Editing a minibinder against a lactococcal sigma-70 region 4 domain protein

The starting design is a 67-residue minibinder with three helices, set against an RNA polymerase sigma-70 region 4 domain-containing protein from Lactococcus sp. dk310. All structures here are computed, and every binding outcome is a prediction from a modeled interface, not a measurement.

Target: MNFNFVMKLYFSDFYLKMIDRDKTRQRLRNIDKIKQLQAVCDKHIQALPHDSIEMLKLRYISELTQKEIATQYHIDVRTVRNRTSPVIKALKAELYDVLGDEFSC

Starting binder: MKLTKEQKKRLIEKLRRILEKNGYDVSYEEAEDEVEDFAKLFDKPGKSLSFSEFRSDLKELLKLLYQ

Predicted complex (target, then binder):
């Protein structure tokens, strides 16, 4: 499980969909871990300005490079990096605590 | 992602086998619904996964959900 995949699932609402389905099916062995992944991501992502969130969606869903994102916003790539790298670093650290050995940055 | 009939059948059988090994009794129809839901999750405009990439991602999802 790598960071890019964790974030792809988050921004695709995958964790929310599984949590909602499990309310009736109750089959997910790891439902508490899935709730924790959603909560950790929400904690860091929901605190961001809207443009920073959209840049992360472009990176992890649309798989744009930082240069491509910078071009789309007509800004310097350093600005894209400054707006996204701190939250990515914080997320990687906390996700390592949640996933342990199954997590690769 | 668009799957061929044979690719879909193989994934359904694989998903059922994995879930049954983990103690879940899953009908063919339930497994088909799961495969279709996961294929929709990875269906992006302007980008498609190969079948091999989708199968690898599905394996990781099943470990996350059921292991």

The binder's third helix lays Leu61, Leu64 and Leu65 across a hydrophobic patch formed by the target's Met1, Phe5, Leu9, Phe14, Met18, Leu28 and Ile34. Its second helix brings Phe38 and Leu41 against target Phe14, and Glu30, Glu34 and Asp37 toward target Arg27, Arg25 and Arg21. Binder Tyr24 and Tyr66 rest on the target loop around Arg27. Each step is compared with the parent, the best design up to that point.

Step 1. Against the target, leucine 49 to methionine makes for a binder predicted to be about as good, and the parent stays. Either side chain only grazes target Lys8 from a binder loop, so little seems to be at stake in this hydrophobic exchange.

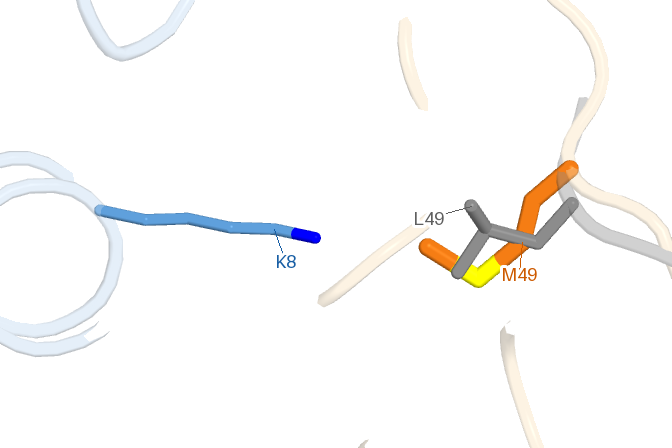
Leucine 49 to methionine near target Lys8, with the old side chain gray, the new one orange and target residues blue. These views use one predicted model apiece and draw its polar contacts as dashes; the text follows the consensus of the predictions, so the two can differ.

Step 2. Following glutamate 30 to aspartate, the target is predicted to be bound about as well as by the parent, which stays. The shorter acid gives up the salt bridge to target Arg27. That pair may be worth little, or new contacts from binder Tyr24 and Tyr66 to the same target loop may compensate.

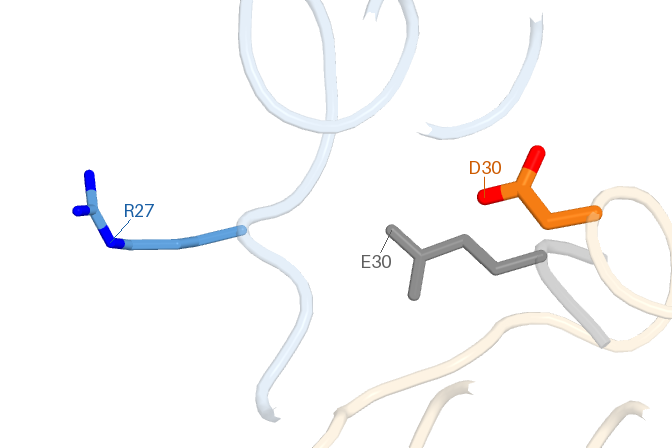
Glutamate 30 to aspartate, with target Arg27.

Step 3. The variant with aspartate 25 to asparagine, leucine 64 to methionine and leucine 65 to tyrosine is predicted to bind far worse than the parent, and is dropped. It finds no reliable placement on the target. Binder Leu65 normally nestles among target Phe14, Met18, Leu28 and Ile34, where a large ring with a hydroxyl may fit poorly, though the edits cannot be separated.

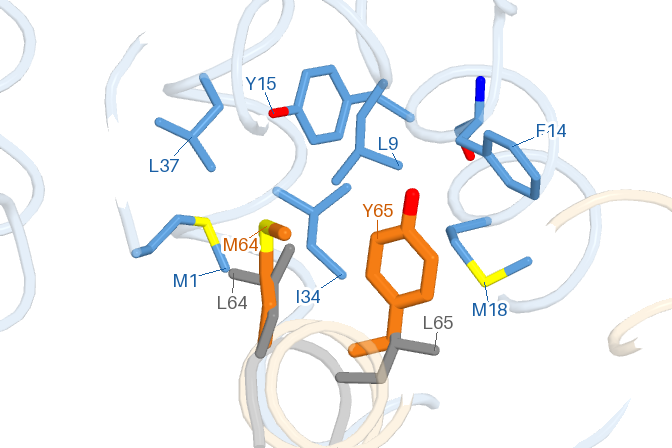
Leucine 65 to tyrosine and leucine 64 to methionine, with target Phe14, Met18, Ile34 and neighbors.

Step 4. Changing leucine 41 to glycine should make binding weaker, so the parent stays. The leucine leans on target Phe14, and glycine has no side chain to offer it. Glycine also tends to loosen a helix, which might explain why binder Asp37, a turn away, loses its salt bridge to target Arg21.

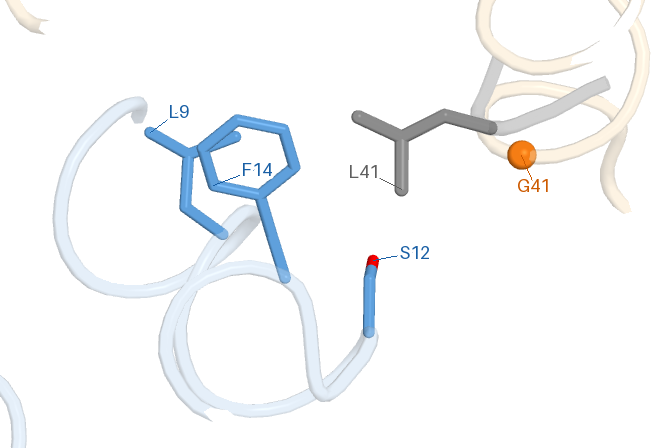
Leucine 41 to glycine, with target Leu9, Ser12 and Phe14.

Step 5. Tyrosine 66 to aspartate makes predicted binding much weaker and is discarded. The tyrosine lies against target Arg27 and Leu28, whereas the variant cannot be placed with confidence. Even beside an arginine, a small acid is apparently no substitute for a broad ring that can also cover a leucine.

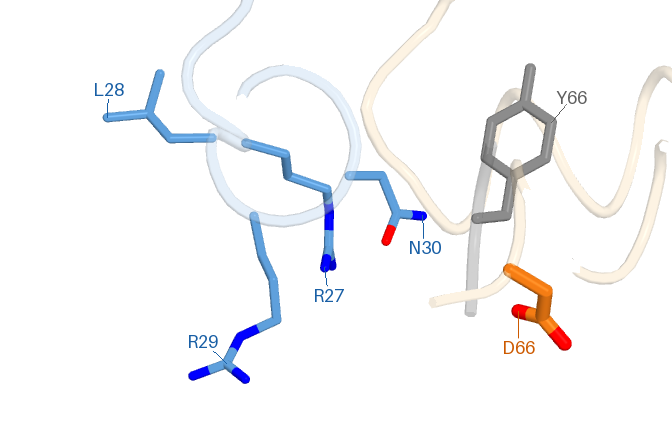
Tyrosine 66 to aspartate, with target Arg27, Leu28, Arg29 and Asn30.

Step 6. Glutamate 30 to glutamine makes for an essentially unchanged binder in the prediction, and the parent stays. Keeping the length but removing the charge again breaks the bridge to target Arg27. Together with the aspartate result, this suggests the starting design can spare that pair.

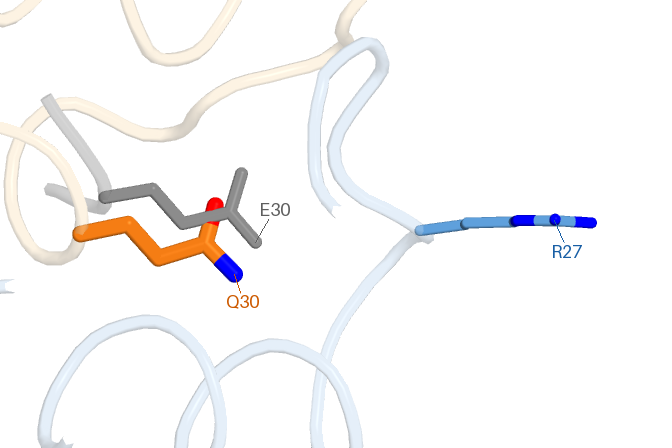
Glutamate 30 to glutamine, with target Arg27.

Step 7. Following lysine 9 to glutamate, aspartate 33 to glutamate and phenylalanine 38 to alanine, the target is expected to be bound better, and this variant becomes the parent. The longer Glu33 reaches target Arg25, taking over from binder Glu34, while binder Asp37 gains a bridge to target Lys17. Ala38 gives up the contact with target Phe14, and binder position 9 stays clear of the interface. A better match to the target's basic face is plausible, but no edit can be credited alone.

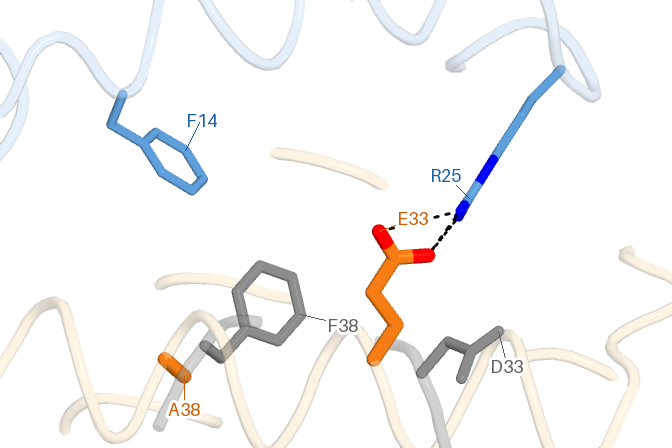
Phenylalanine 38 to alanine and aspartate 33 to glutamate, with target Phe14 and Arg25.

Step 8. With phenylalanine 42 to histidine, glutamate 60 to phenylalanine and leucine 65 to isoleucine, predicted binding is judged far worse, and the parent stays. His42 hydrogen-bonds to target Lys8, and Phe60 meets the same target Met1 and Phe5 as the glutamate. Ile65 loses target Leu28, however, and binder Leu41 slips off target Phe14. Branching close to the backbone at position 65 may disturb the hydrophobic fit.

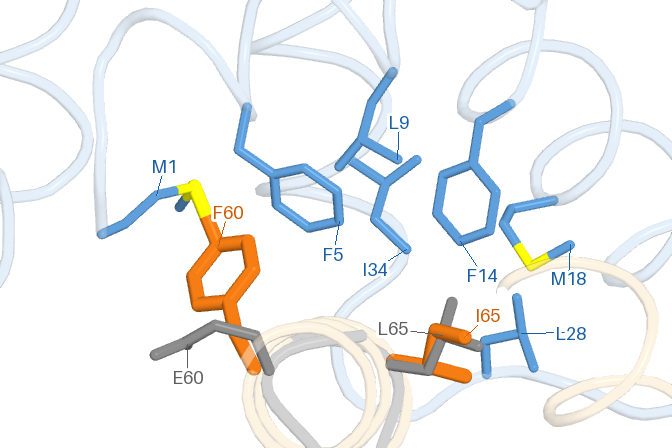
Leucine 65 to isoleucine and glutamate 60 to phenylalanine, with target Phe5, Phe14, Leu28 and neighbors.

Step 9. Adding phenylalanine 42 to tyrosine and tyrosine 66 to phenylalanine should make binding far weaker, so neither is kept. Tyr42 retains target Lys8 but loses Phe5. Phe66 leaves target Leu28, loses its backbone hydrogen bond to Arg29, and only brushes the loop. In effect a hydroxyl is added at one site and removed at another, and either could be responsible.

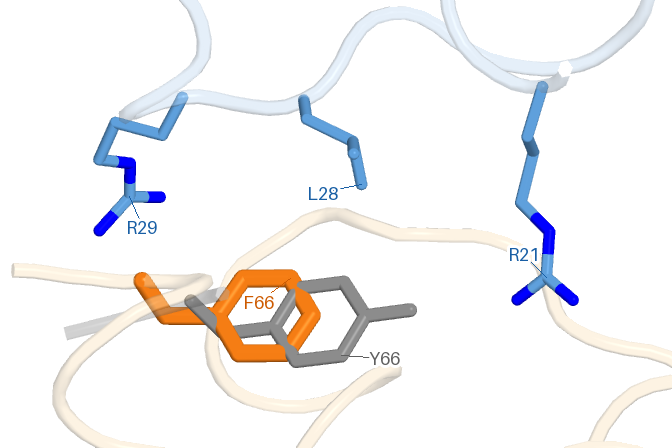
Tyrosine 66 to phenylalanine, with target Arg21, Leu28 and Arg29.

Step 10. Lysine 40 to glutamate with aspartate 57 to phenylalanine makes predicted binding stronger, and both pass into the new parent. Where the aspartate only skimmed target Phe5, the new ring sits against it, plausibly extending the hydrophobic interface. Position 40 makes no lasting contact either way, though its reversed charge could suit the basic target surface from a distance.

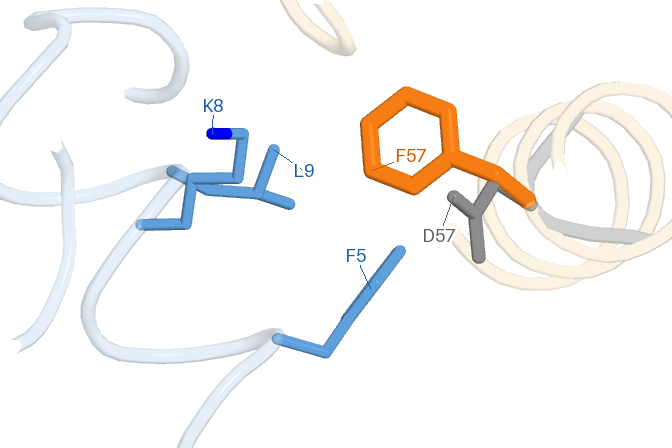
Aspartate 57 to phenylalanine, with target Phe5, Lys8 and Leu9.

Step 11. Glutamate 33 to asparagine, phenylalanine 57 to aspartate and glutamate 60 to lysine make for a far worse binder in the prediction, and are dropped. Asn33 loses the bridge to target Arg25. Asp57 pairs with target Lys8, and both it and Lys60 still touch target Phe5. The new pair apparently cannot offset some combination of a lost ring, a lost bridge and added positive charge at position 60.

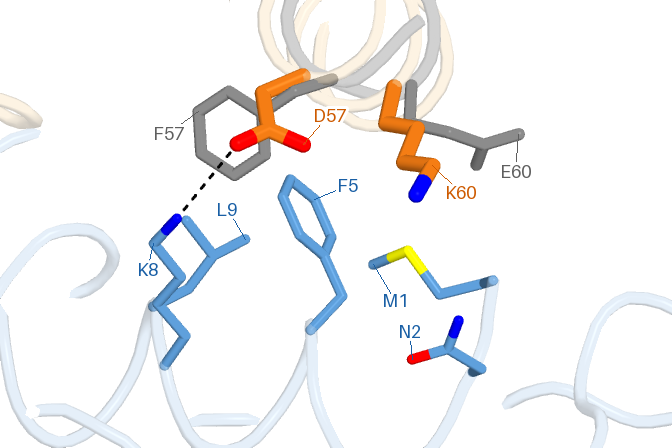
Phenylalanine 57 to aspartate and glutamate 60 to lysine, with target Phe5, Lys8 and neighbors.

Step 12. Following leucine 61 to valine, lysine 63 to leucine and leucine 65 to proline, the target is predicted to be bound far worse, and the parent stays. No dependable arrangement emerges. Valine shortens a side chain spanning target Phe5, Leu9 and Phe14, while proline probably distorts the helix end, where the backbone of binder Lys63 bonds to target Asn30.

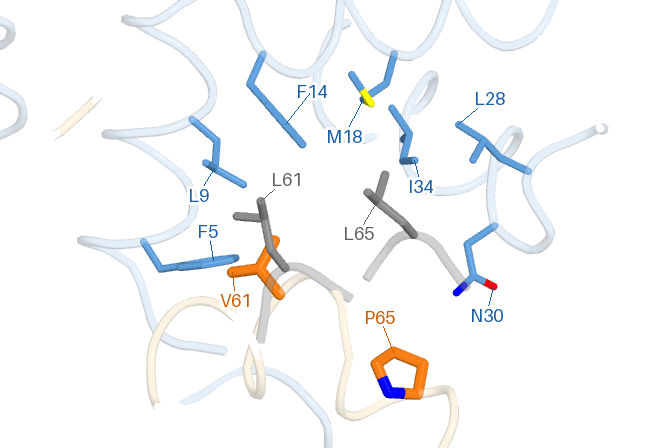
Leucine 65 to proline and leucine 61 to valine, laid onto the parent's pose, with target Phe5, Phe14, Met18 and neighbors.

Step 13. The variant with tyrosine 24 to tryptophan and phenylalanine 57 to isoleucine is predicted to bind far worse and is set aside. Trp24 lies against target Arg27 and Arg29 but lacks the tyrosine's hydrogen bonds to their backbone. Ile57 scarcely reaches target Phe5, and binder Lys44 ends up near the like-charged target Lys8. Any of these could contribute.

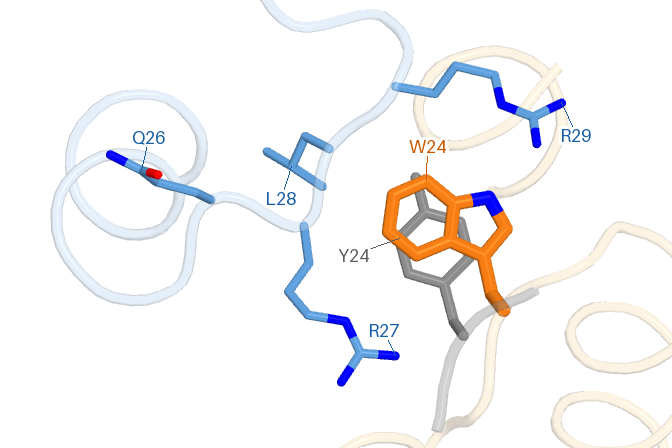
Tyrosine 24 to tryptophan, with target Gln26, Arg27, Leu28 and Arg29.

Step 14. Adding tyrosine 24 to glutamate, leucine 41 to glycine and leucine 64 to methionine should make binding much weaker, so the parent stays. Glu24 finds no steady partner here, and Gly41 abandons target Leu9 and Phe14. Met64 keeps the leucine's contacts and adds target Phe5. The glycine is a natural suspect, having already weakened predicted binding on its own.

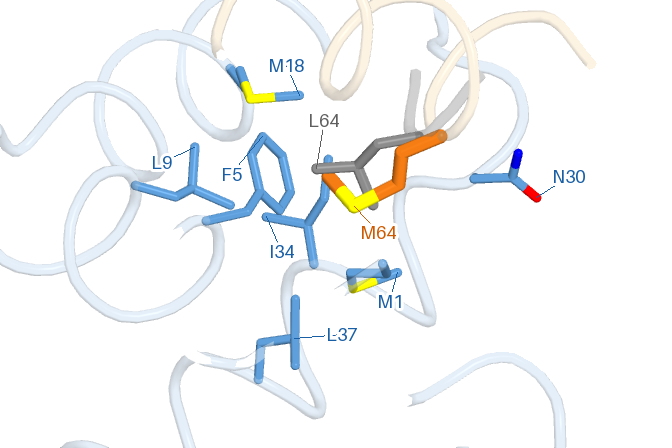
Leucine 64 to methionine, with target Met1, Phe5, Ile34 and neighbors.

Step 15. Phenylalanine 42 to isoleucine, lysine 44 to glutamate and leucine 64 to phenylalanine make predicted binding far weaker and are discarded. Position 42 remains marginal, and Phe64 actually reaches further, to target Leu9, Tyr15 and Leu37. Glu44, however, trades the bridge to target Glu63 for contact with Ile61. Placing an acid near that glutamate may be costly, or the larger ring may crowd its site.

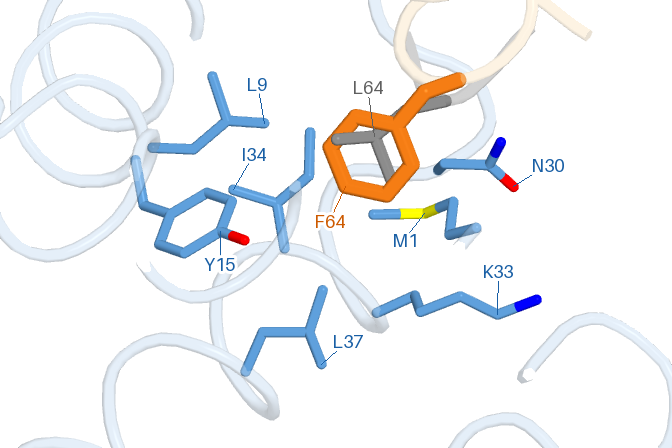
Leucine 64 to phenylalanine, with target Leu9, Tyr15, Ile34, Leu37 and neighbors.

Step 16. Leucine 64 to valine with tyrosine 66 to phenylalanine makes for a much poorer predicted binder, and the parent stays. The complex is too uncertain to read. Valine could fall short of target Met1 and Ile34, and phenylalanine cannot make the hydroxyl's hydrogen bond to target Arg21. Phe66 has again fared badly in the predictions, but again in company.

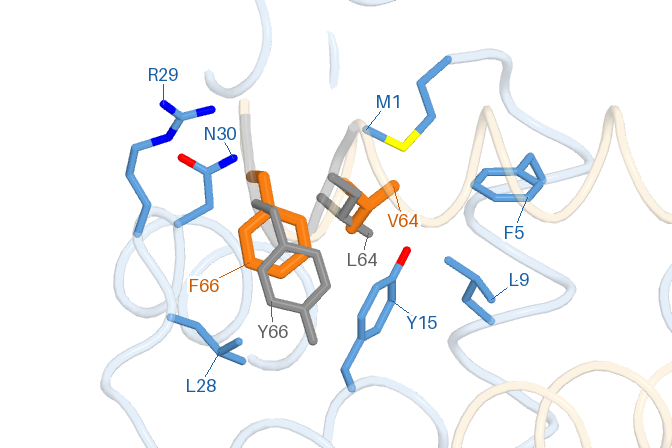
Leucine 64 to valine and tyrosine 66 to phenylalanine, with target Met1, Leu28, Arg29 and neighbors.

Step 17. Following glutamate 33 to proline, glutamate 34 to asparagine and leucine 65 to valine, the target is expected to be bound far worse, and none is kept. The acids' bridges to target Arg25 and Arg21 disappear, although Asn34 hydrogen-bonds to the latter. Proline probably strains the second helix, and the smaller Val65 touches target Ile34 but no longer reaches Phe14.

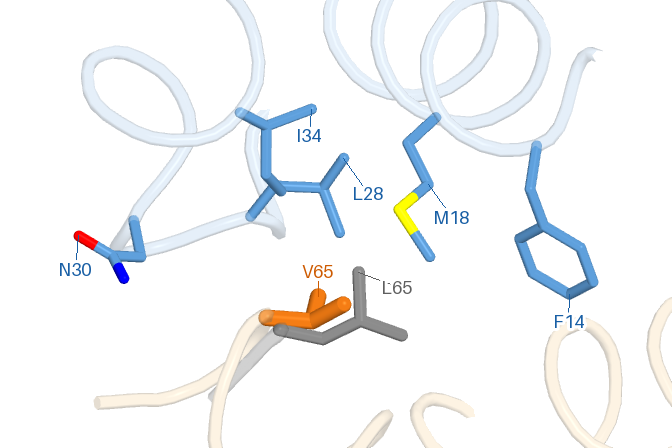
Leucine 65 to valine, with target Phe14, Met18, Leu28, Asn30 and Ile34.

Step 18. The lysine 44 to phenylalanine variant is judged far worse in predicted binding, and the parent stays. The ring settles on target Ile61 and forfeits the salt bridge to target Glu63. Binder Lys47 picks up that glutamate, apparently without making good the loss. As with Glu44, this suggests the position is better served by a positive charge.

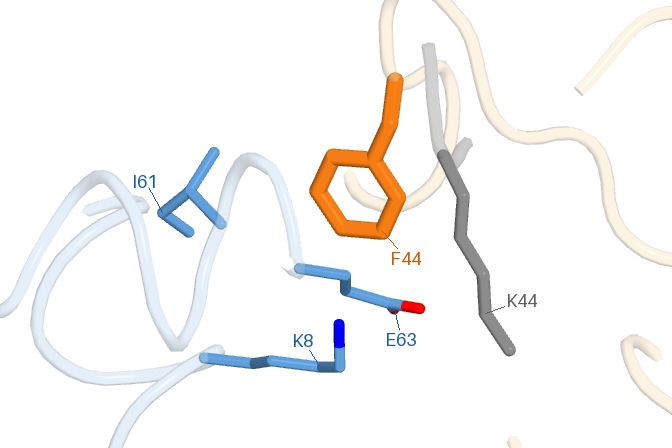
Lysine 44 to phenylalanine, with target Lys8, Ile61 and Glu63.

Step 19. Changing tyrosine 24 to glutamate should make binding tighter, and the edit is kept. The tyrosine touched target Gln26 and hydrogen-bonded to the backbone of Arg27 and Arg29. The glutamate instead lies along target Arg27 and forms a salt bridge, while binder Val26 and Tyr66 close in on the same arginine. Charge pairing seems to suit this loop, and the predicted loss in step 14 probably came from the accompanying edits.

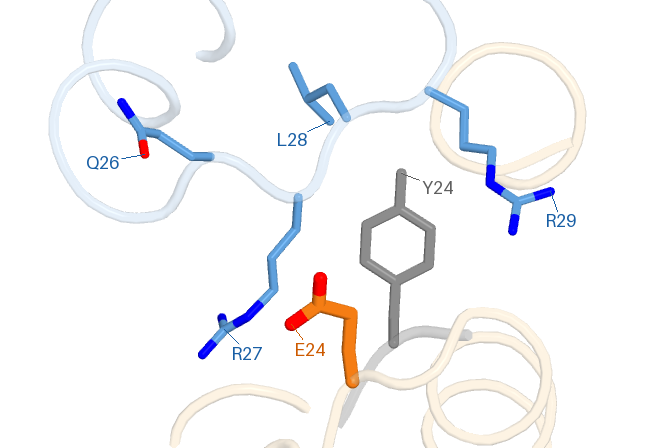
Tyrosine 24 to glutamate, with target Gln26, Arg27, Leu28 and Arg29.

This last variant is the best overall, carrying the edits of steps 7, 10 and 19. It is predicted to bind far better than the starting design, with a confidently modeled interface.

Final binder: MKLTKEQKERLIEKLRRILEKNGEDVSYEEAEEEVEDAAELFDKPGKSLSFSEFRSFLKELLKLLYQ

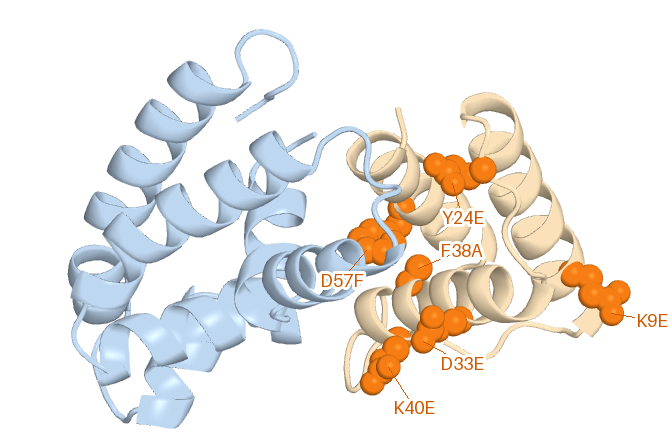
The final complex, with the target pale blue, the binder pale orange and side chains that differ from the start as orange spheres.

The predictions favor a hydrophobic center with matched charges around it. Binder Leu41, Leu61, Leu64 and Leu65 cover the target's Phe5, Leu9, Phe14, Met18, Leu28 and Ile34, with Phe57 extending the cover over Phe5 and Leu9. Binder Tyr66 supplies a ring against target Arg27 and Leu28. The evidence is direct for positions 41 and 66, while the others changed only in combinations.

Around that center, the predictions favor acids at binder positions 24, 33 and 37, facing target Arg27, Arg25, Arg21 and Lys17, and a lysine at 44 for target Glu63. Binder positions 30 and 49 tolerated conservative edits in the starting design, and the ring at 38 appears dispensable. They disfavor glycine at 41, aspartate at 66 and phenylalanine at 44. More tentatively, avoid proline in the contacting helices and reshaping the third helix's leucines, even where a replacement touches more of the target.